# Tuning a nanobody against a Mesoplasma PTS EIIA domain

The target was the PTS EIIA type-4 domain-containing protein from Mesoplasma lactucae.

Target sequence: MSLKTMVSILVVSHSHDLAKSTVDLIKEMKNSDFILDYIGGDHDRRLGTNAIEIKNKIKEIDQGDGVIIVPDIGSSILNARAAINLLSAENGNDASEYIKVFNGPFLEGLLAMVVVNDENETVNSLMDVGLETVINWKK

Starting nanobody, numbered sequentially along the chain: QVQLQESGGGLVQAGGSLRLSCVASGRPGSFSFTVWFRQAPGKERKFVAAIISRRAYYAESVKGRFTISRDNAKNTVHLQMNSLKPEDTAVYYCHSFSREGVGFYWGKGTQVTVSS

Folding the sequences together gives this model.
Amino acid sequence: MSLKTMVSILVVSHSHDLAKSTVDLIKEMKNSDFILDYIGGDHDRRLGTNAIEIKNKIKEIDQGDGVIIVPDIGSSILNARAAINLLSAENGNDASEYIKVFNGPFLEGLLAMVVVNDENETVNSLMDVGLETVINWKK
Amino acid sequence: QVQLQESGGGLVQAGGSLRLSCVASGRPGSFSFTVWFRQAPGKERKFVAAIISRRAYYAESVKGRFTISRDNAKNTVHLQMNSLKPEDTAVYYCHSFSREGVGFYWGKGTQVTVSS
């Protein structure tokens, strides 16, 4: 058993069923015991409520190595960023240092990060892994 | 249409070597990410190795024995498998992402059988 914690990965989707189905598909490809979890659903929720739920999920799953949020569409990106801002205000720090929002291809980036994540990766190294799935990605 | 084809499997004695190939149809370099996984009869599919750009990653069970590499000119990814063990027996599948077809693609698999 590893004594080190790992980066947690949180899938955020506008659809609960999409988020759950995505996680169920890719968890078979995990190479290590990191936390892979999801939150979804936007049809019965106000914008602020979605950000609060994401913030609470981050607090639940962060083991001390940070969290990468993998959003499916633009509204999920905005809610994830709002959640980070709420967390920063609550903790009195810059939560974006240890909570990252992945802005590359949803499935391709998620798969790459899931297969490579282990106790030796950081939020920054995994973000690099995910962004490499975009062949034409330029800074 | 984009397709993936595995080859190079076969029957080999323990301690032997095999080199698997995953050839993609389509333009060279159109795949940015390739994963090998394997599935023994009646078992779940398991991660073996992945190559993303120029960086390779391996499952613990194959580190030091398997090497993944990419030949973009031939649109091919190779898995060199050395020091093979009976527990490496499985159907090996390549799985990749294509920018042109926008999605993940699967090969049909190639059987590797390692006898003791």

All structures here were modelled, and every effect on binding comes from a computed interface score rather than an experiment.

## 1. F33I

In the starting nanobody, F33 in CDR1 rested against target L111. With F33I, predicted affinity was higher, and this variant became the parent.

The binder shifted, and I33 reached target E108 and A112 as well as L111. Binder H95, R99 and F104 gained contacts with target M29, E108 and I26, respectively. A compact, branched side chain probably let the nanobody settle against this helix better than the ring had.

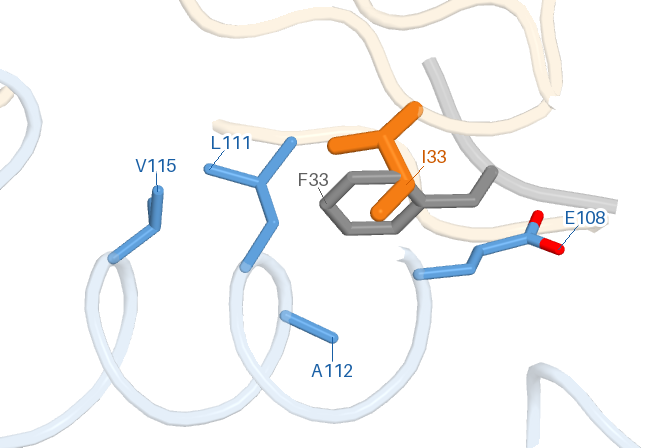
F33I beside target E108, L111, A112 and V115, with the old side chain gray, the new one orange and target residues blue. Only one of the repeated predictions is pictured each time, with dashes for its possible hydrogen bonds; the text goes by what most predictions agree on, which may be fewer bonds.

## 2. S30W + V35R

Both replacements fell in CDR1, where S30 had no stable partner and V35 touched target V115. The variant was far inferior by the score and was dropped.

No reliable pose emerged. Arginine may have put a charge against a nonpolar patch, though the bulky tryptophan could also have contributed.

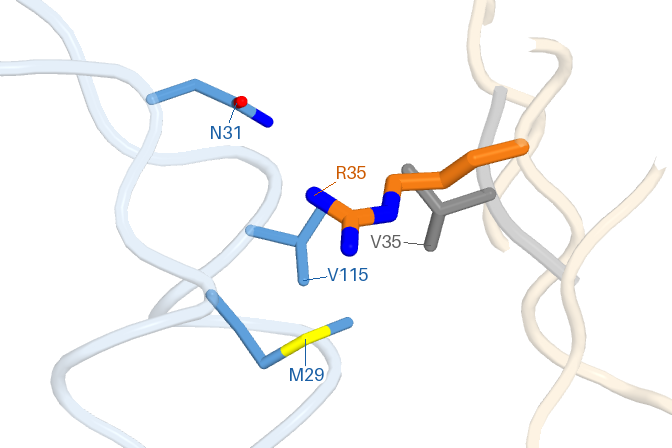
V35R near target M29, N31 and V115.

## 3. I52L + R99T

I52 in CDR2 lay against target A112. R99 in CDR3 leaned on target E108, formed a salt bridge with it and hydrogen-bonded to the target's N136 backbone. Together, the replacements were expected to hurt, so the parent stayed.

The binder's placement became uncertain. Threonine lacks arginine's charge and reach, a plausible cause that could not be separated from the altered branching at 52.

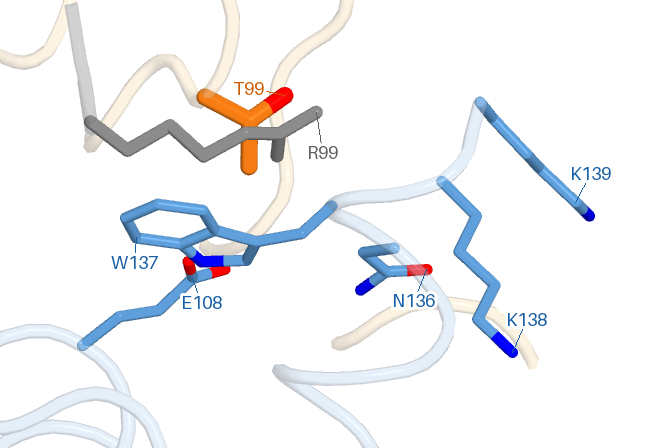
R99T with target E108 and N136 through K139.

## 4. V35I + Y57L + R99K

Binder V35 met target V115, Y57 in CDR2 covered target V116 and V129, and R99 held target E108 and the N136 backbone. Predicted affinity was much lower, and none of the replacements was kept.

The model settled on no convincing arrangement. Lysine preserves the positive charge but not arginine's broad hydrogen-bonding head. That loss, extra bulk at 35 or the missing ring at 57 could each have mattered.

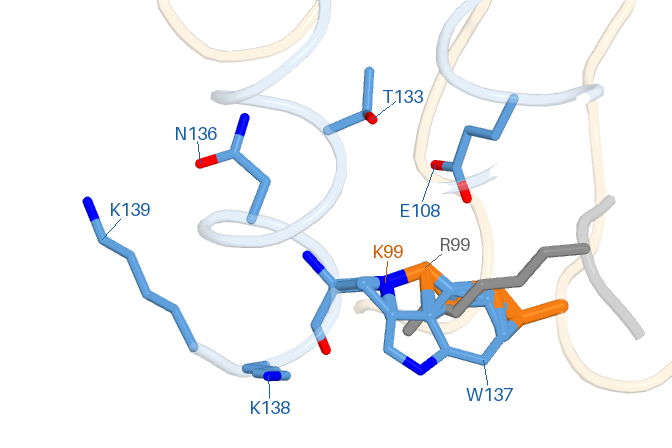
R99K among target E108, T133 and N136 through K139.

## 5. R54Q + F97R

R54 in CDR2 made no lasting contact, while F97 in CDR3 sat against target L107 and E108. This pair proved inferior by the score and was set aside.

In a shifted pose, R97 retained only L107, and Q54 grazed target N136 and W137. Binder V35 and F37 picked up target M29 and E28, but H95 left M29 and R99 lost its E108 salt bridge. A second positive charge near R99 may have disturbed that pairing.

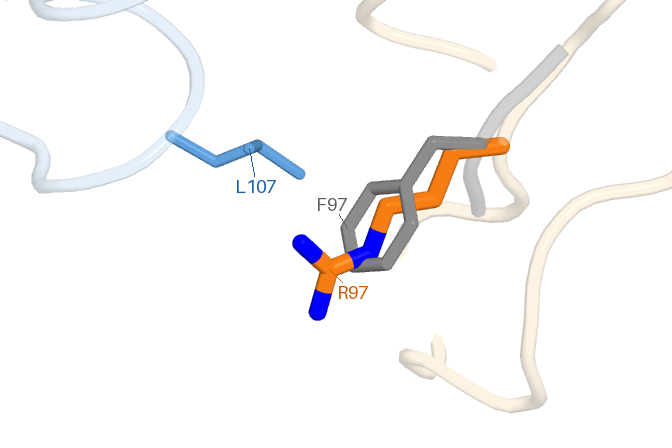
F97R beside target L107, with the old binder superimposed on the new pose.

## 6. I33L + R99E

Binder I33 nestled against target E108, L111 and A112, and R99 paired with that same E108. The combination was expected to hurt badly, leaving the parent unchanged.

No dependable pose was found. Glutamate at 99 would face another negative charge, making repulsion a likely factor, although leucine might also have fitted poorly at 33.

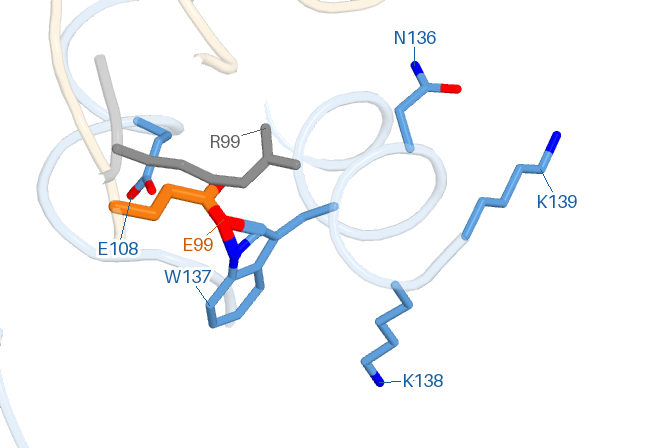
R99E with target E108 and N136 through K139.

## 7. I52S

Binder I52 made a nonpolar contact with target A112. Predicted affinity was far lower with serine, which was not retained.

The complex no longer had a well-defined arrangement. As a lone replacement, this pointed directly to position 52: a small polar group probably could not fill the hydrophobic space that isoleucine had occupied.

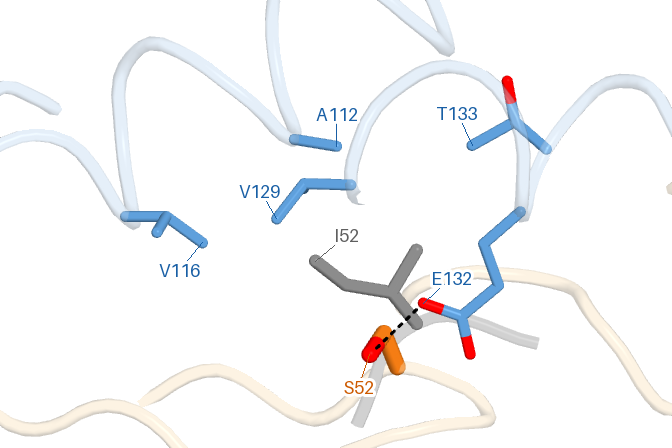
I52S near target A112, V116, V129, E132 and T133.

## 8. Y57F + R99K

Binder Y57 lay across target V116 and V129, while R99 linked target E108 and the N136 backbone. By the score, the variant was inferior, and the parent stood.

Its pose was unresolved even though both the ring and the charge were preserved. Tyrosine's hydroxyl, arginine's particular geometry or both may have been needed.

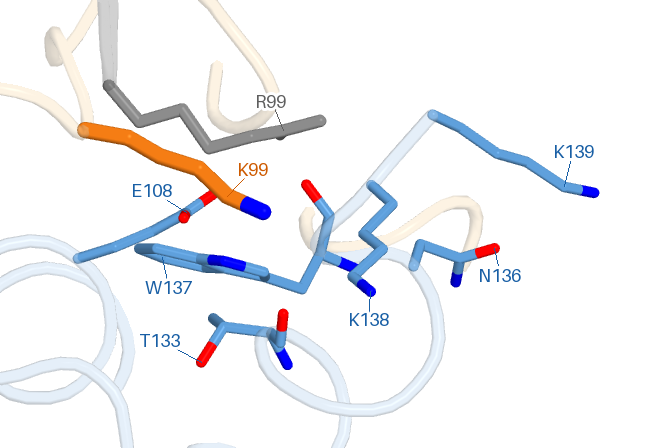
R99K near target E108, T133 and N136 through K139, with the variant superimposed on the earlier design's pose.

## 9. F97L + F104W

In CDR3, F97 contacted target L107 and E108, and F104 contacted target L25, I26 and L111. These replacements were expected to hurt and were discarded.

The model could not place the binder with confidence. Both side chains remained hydrophobic, so shape was the likelier problem, whether from too little bulk at 97 or too much at 104.

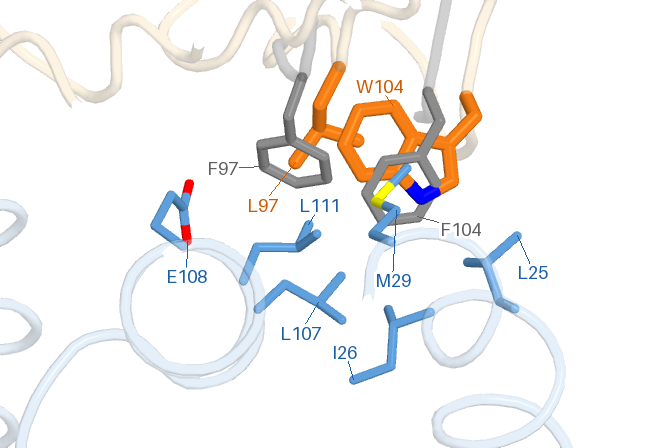
F97L + F104W against target L25, I26, M29, L107, E108 and L111.

## 10. Y57M

The ring of binder Y57 spanned target V116 and V129. Methionine gave lower predicted affinity, so tyrosine stayed.

No trustworthy pose resulted. This isolated replacement suggested that hydrophobicity alone was insufficient, and that tyrosine's flat ring, perhaps with its hydroxyl, suited the site better than a flexible chain.

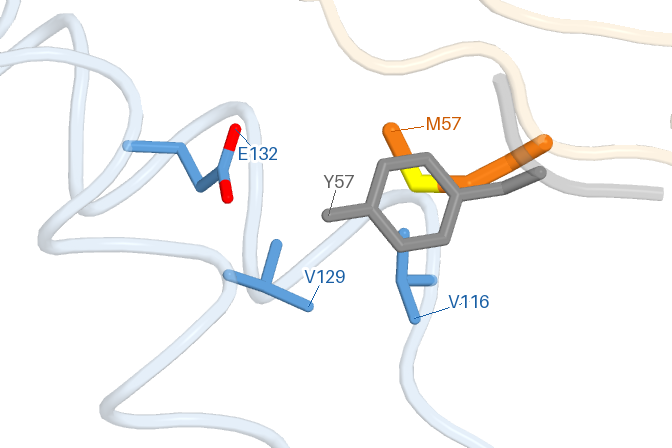
Y57M beside target V116, V129 and E132.

## 11. H95A + V102Q

In CDR3, H95 touched target M29, whereas V102 had no regular partner. The variant was superior by the score and became the parent.

Neither A95 nor Q102 held a steady contact, so the contacts did not explain the gain. Glutamine may have suited an exposed loop position, but its effect was not isolated.

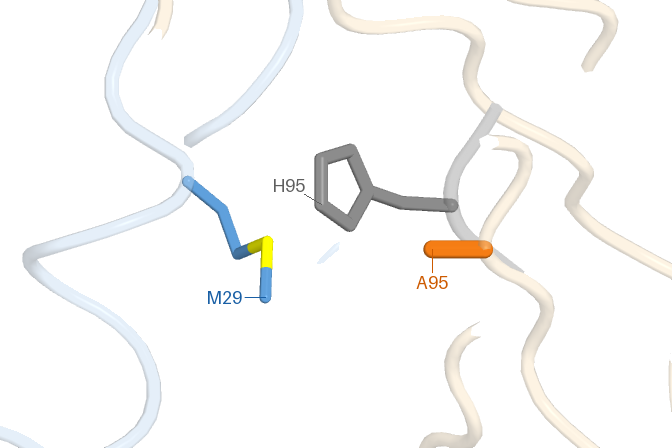
H95A next to target M29.

## 12. I33W + V35S + F97Y

Binder I33 met target E108, L111 and A112, V35 met target V115, and F97 lay on target L107, E108 and L111. The trio was expected to hurt severely and went no further.

No credible pose remained. Tryptophan may have crowded 33, where isoleucine had already outperformed a smaller ring. Serine and tyrosine also brought hydroxyls to largely nonpolar surfaces.

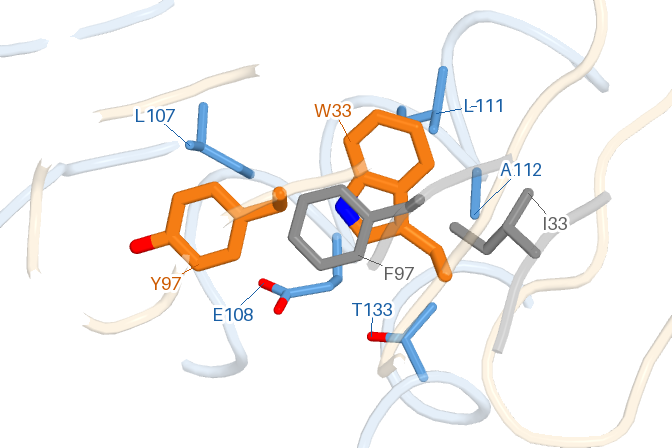
I33W + F97Y near target L107, E108, L111, A112 and T133.

## 13. G29V + S53G + G103E

G29 in CDR1 and G103 in CDR3 had no persistent contacts, while S53 in CDR2 rested on target E132. Predicted affinity was higher, and all three replacements entered the parent.

V29 and E103 stayed clear of the target, and G53 only brushed target E132 and W137. The contacts offered no clear explanation, though moving glycines around could have changed the loops' preferred shapes.

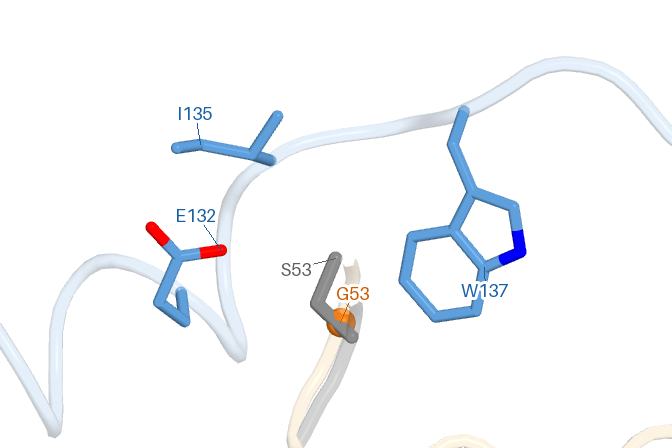
S53G near target E132, I135 and W137.

## 14. I52M + R54K + Y57V

Within CDR2, I52 touched target A112, R54 skimmed target E132 and W137, and Y57 covered target V116 and V129. The result was inferior by the score, and the parent was retained.

M52 spread across target A112, V115 and V116, but V57 kept only V116 and K54 had no stable partner. Binder V35 traded target V115 for M29, and W106 gained target L25. Binder R55 lost target E132, and R45 lost its hydrogen bond to the target's E28 backbone. The losses apparently outweighed the new packing.

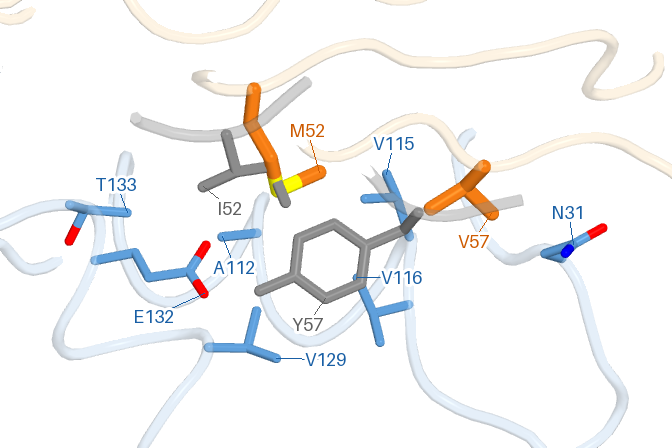
I52M + Y57V with target N31, A112, V115, V116, V129, E132 and T133.

## 15. T34S

T34 in CDR1 had no consistent contact with the target. Predicted affinity was essentially unchanged, and the parent kept threonine.

S34 made no steady contact either, so the missing methyl group probably mattered little. Binder R45 lost its hydrogen bond to the target's E28 backbone without an evident cost.

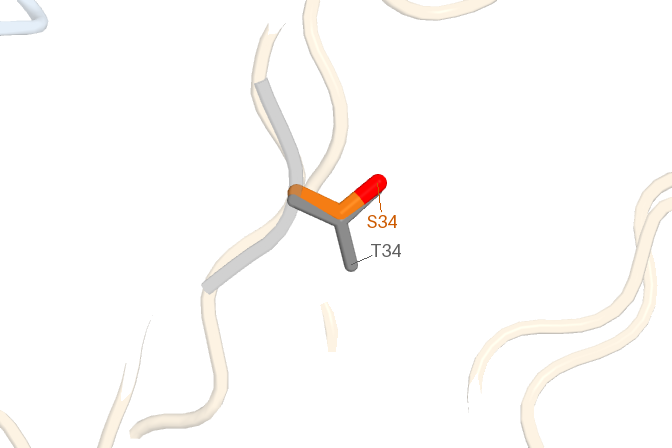
T34S, with no target residue close enough to draw.

## 16. A95H + G101L

Neither A95 nor G101, both in CDR3, engaged the target steadily. The pair was expected to help, and this variant took over as parent.

The restored H95 touched target M29 again, while L101 found no partner. Binder S30 gained packing on target W137 and a hydrogen bond to target K138. Binder V35 also reached M29, as F104 and W106 left it. Since both removing and restoring histidine had accompanied gains, the partner replacements or the surrounding loop sequence may have mattered more than position 95 alone.

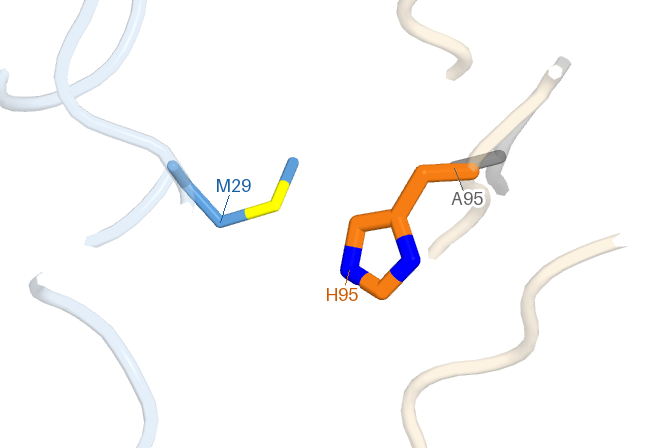
A95H beside target M29.

## 17. A50S + G53A

In CDR2, A50 lightly touched target V115, and G53 grazed target E132 and W137. Predicted affinity was sharply lower, and both replacements were dropped.

S50 brushed target V115 and V116, and A53 brushed target E132 and N136. Binder R99 gained target W137, but S30 lost W137 and K138, and V35 lost target M29. A hydroxyl beside the valines or a less flexible CDR2 may have nudged the loops out of position. Bulk at 53 was a weaker explanation, since earlier parents had accommodated serine.

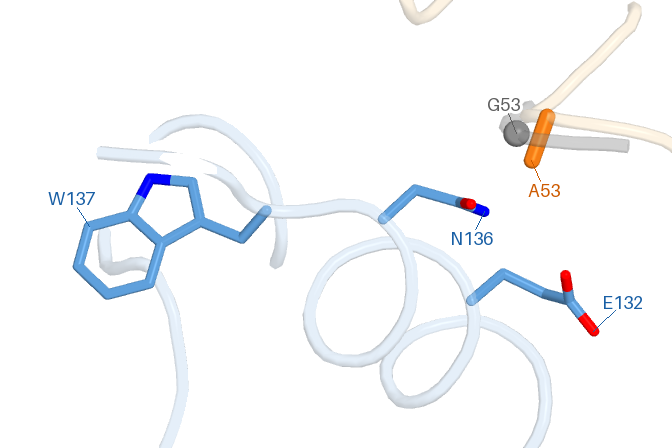
G53A near target E132, N136 and W137.

## 18. S30E + F97D

Binder S30 touched target W137 and hydrogen-bonded to target K138, while F97 covered target L107, E108 and L111. By the score, this variant was far inferior, so the parent remained.

The pose moved, and neither acidic residue held a contact. Binder S32 lost target E108 and W137, and R45 lost the target's E28 backbone, although R55 gained a salt bridge with target E132. Aspartate probably suited neither the leucines nor the negative E108, but S30E could share responsibility.

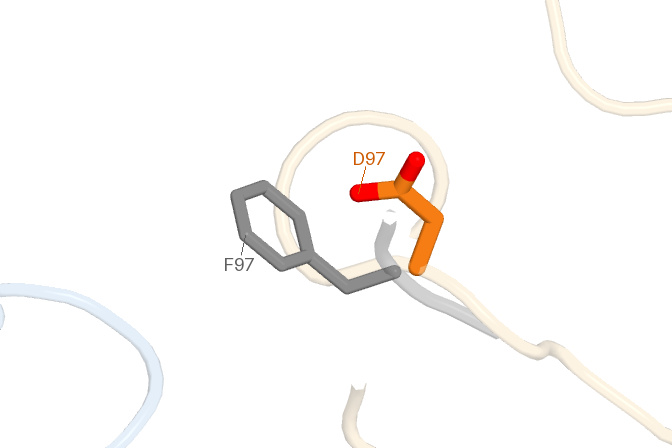
F97D with the old binder superimposed on the new pose and no target residue near enough to draw.

## What the predictions favor

The best design was variant 16, carrying G29V + F33I + S53G + G101L + V102Q + G103E, with H95 restored. It was far superior to the start by the score, and its interface was modelled with confidence.

Final sequence: QVQLQESGGGLVQAGGSLRLSCVASGRPVSFSITVWFRQAPGKERKFVAAIIGRRAYYAESVKGRFTISRDNAKNTVHLQMNSLKPEDTAVYYCHSFSRELQEFYWGKGTQVTVSS

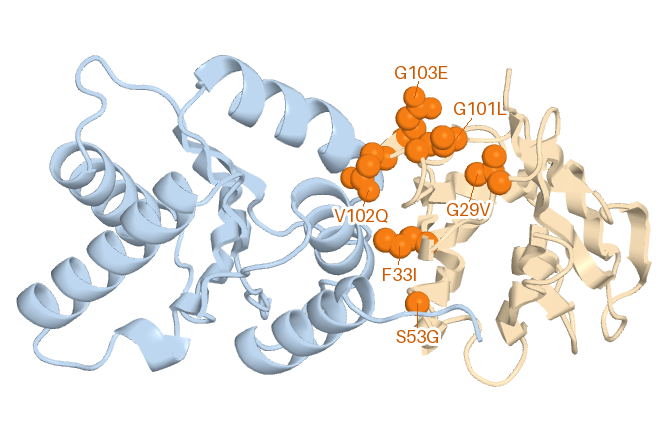
The final complex, with the target pale blue, the binder pale orange and side chains that differ from the start shown as orange spheres.

The predictions favor closely fitted hydrophobic side chains against the target's helices. The clearest cases, each tested alone, were isoleucine at binder 33 against target L111 and A112, isoleucine at 52 against target A112, and tyrosine at 57 over target V116 and V129. Combined replacements also supported keeping binder V35 against target M29 and V115, F97 on target L107 and L111, and F104 on target L25, I26 and L111. Framework F37 and F47 extended this packing to target M29 and V115.

Around that core, the models favor arginine at binder 99, pairing with target E108 and, in the final design, hydrogen-bonding to the target's T133 and I135 backbone. Every variant that replaced it fared worse, though always alongside other changes. Binder S30 and S32 supplied small hydrogen-bonding groups for target K138 and E108, and joined R54, R70 and N72 around target W137.

The predictions argue against large rings at binder 33, a small polar residue at 52 and loss of tyrosine at 57. More tentatively, they disfavor charges at 35 or 97 and an acid at 99. Binder positions 29 and 101 to 103, which made no steady target contact, offered the most room for change.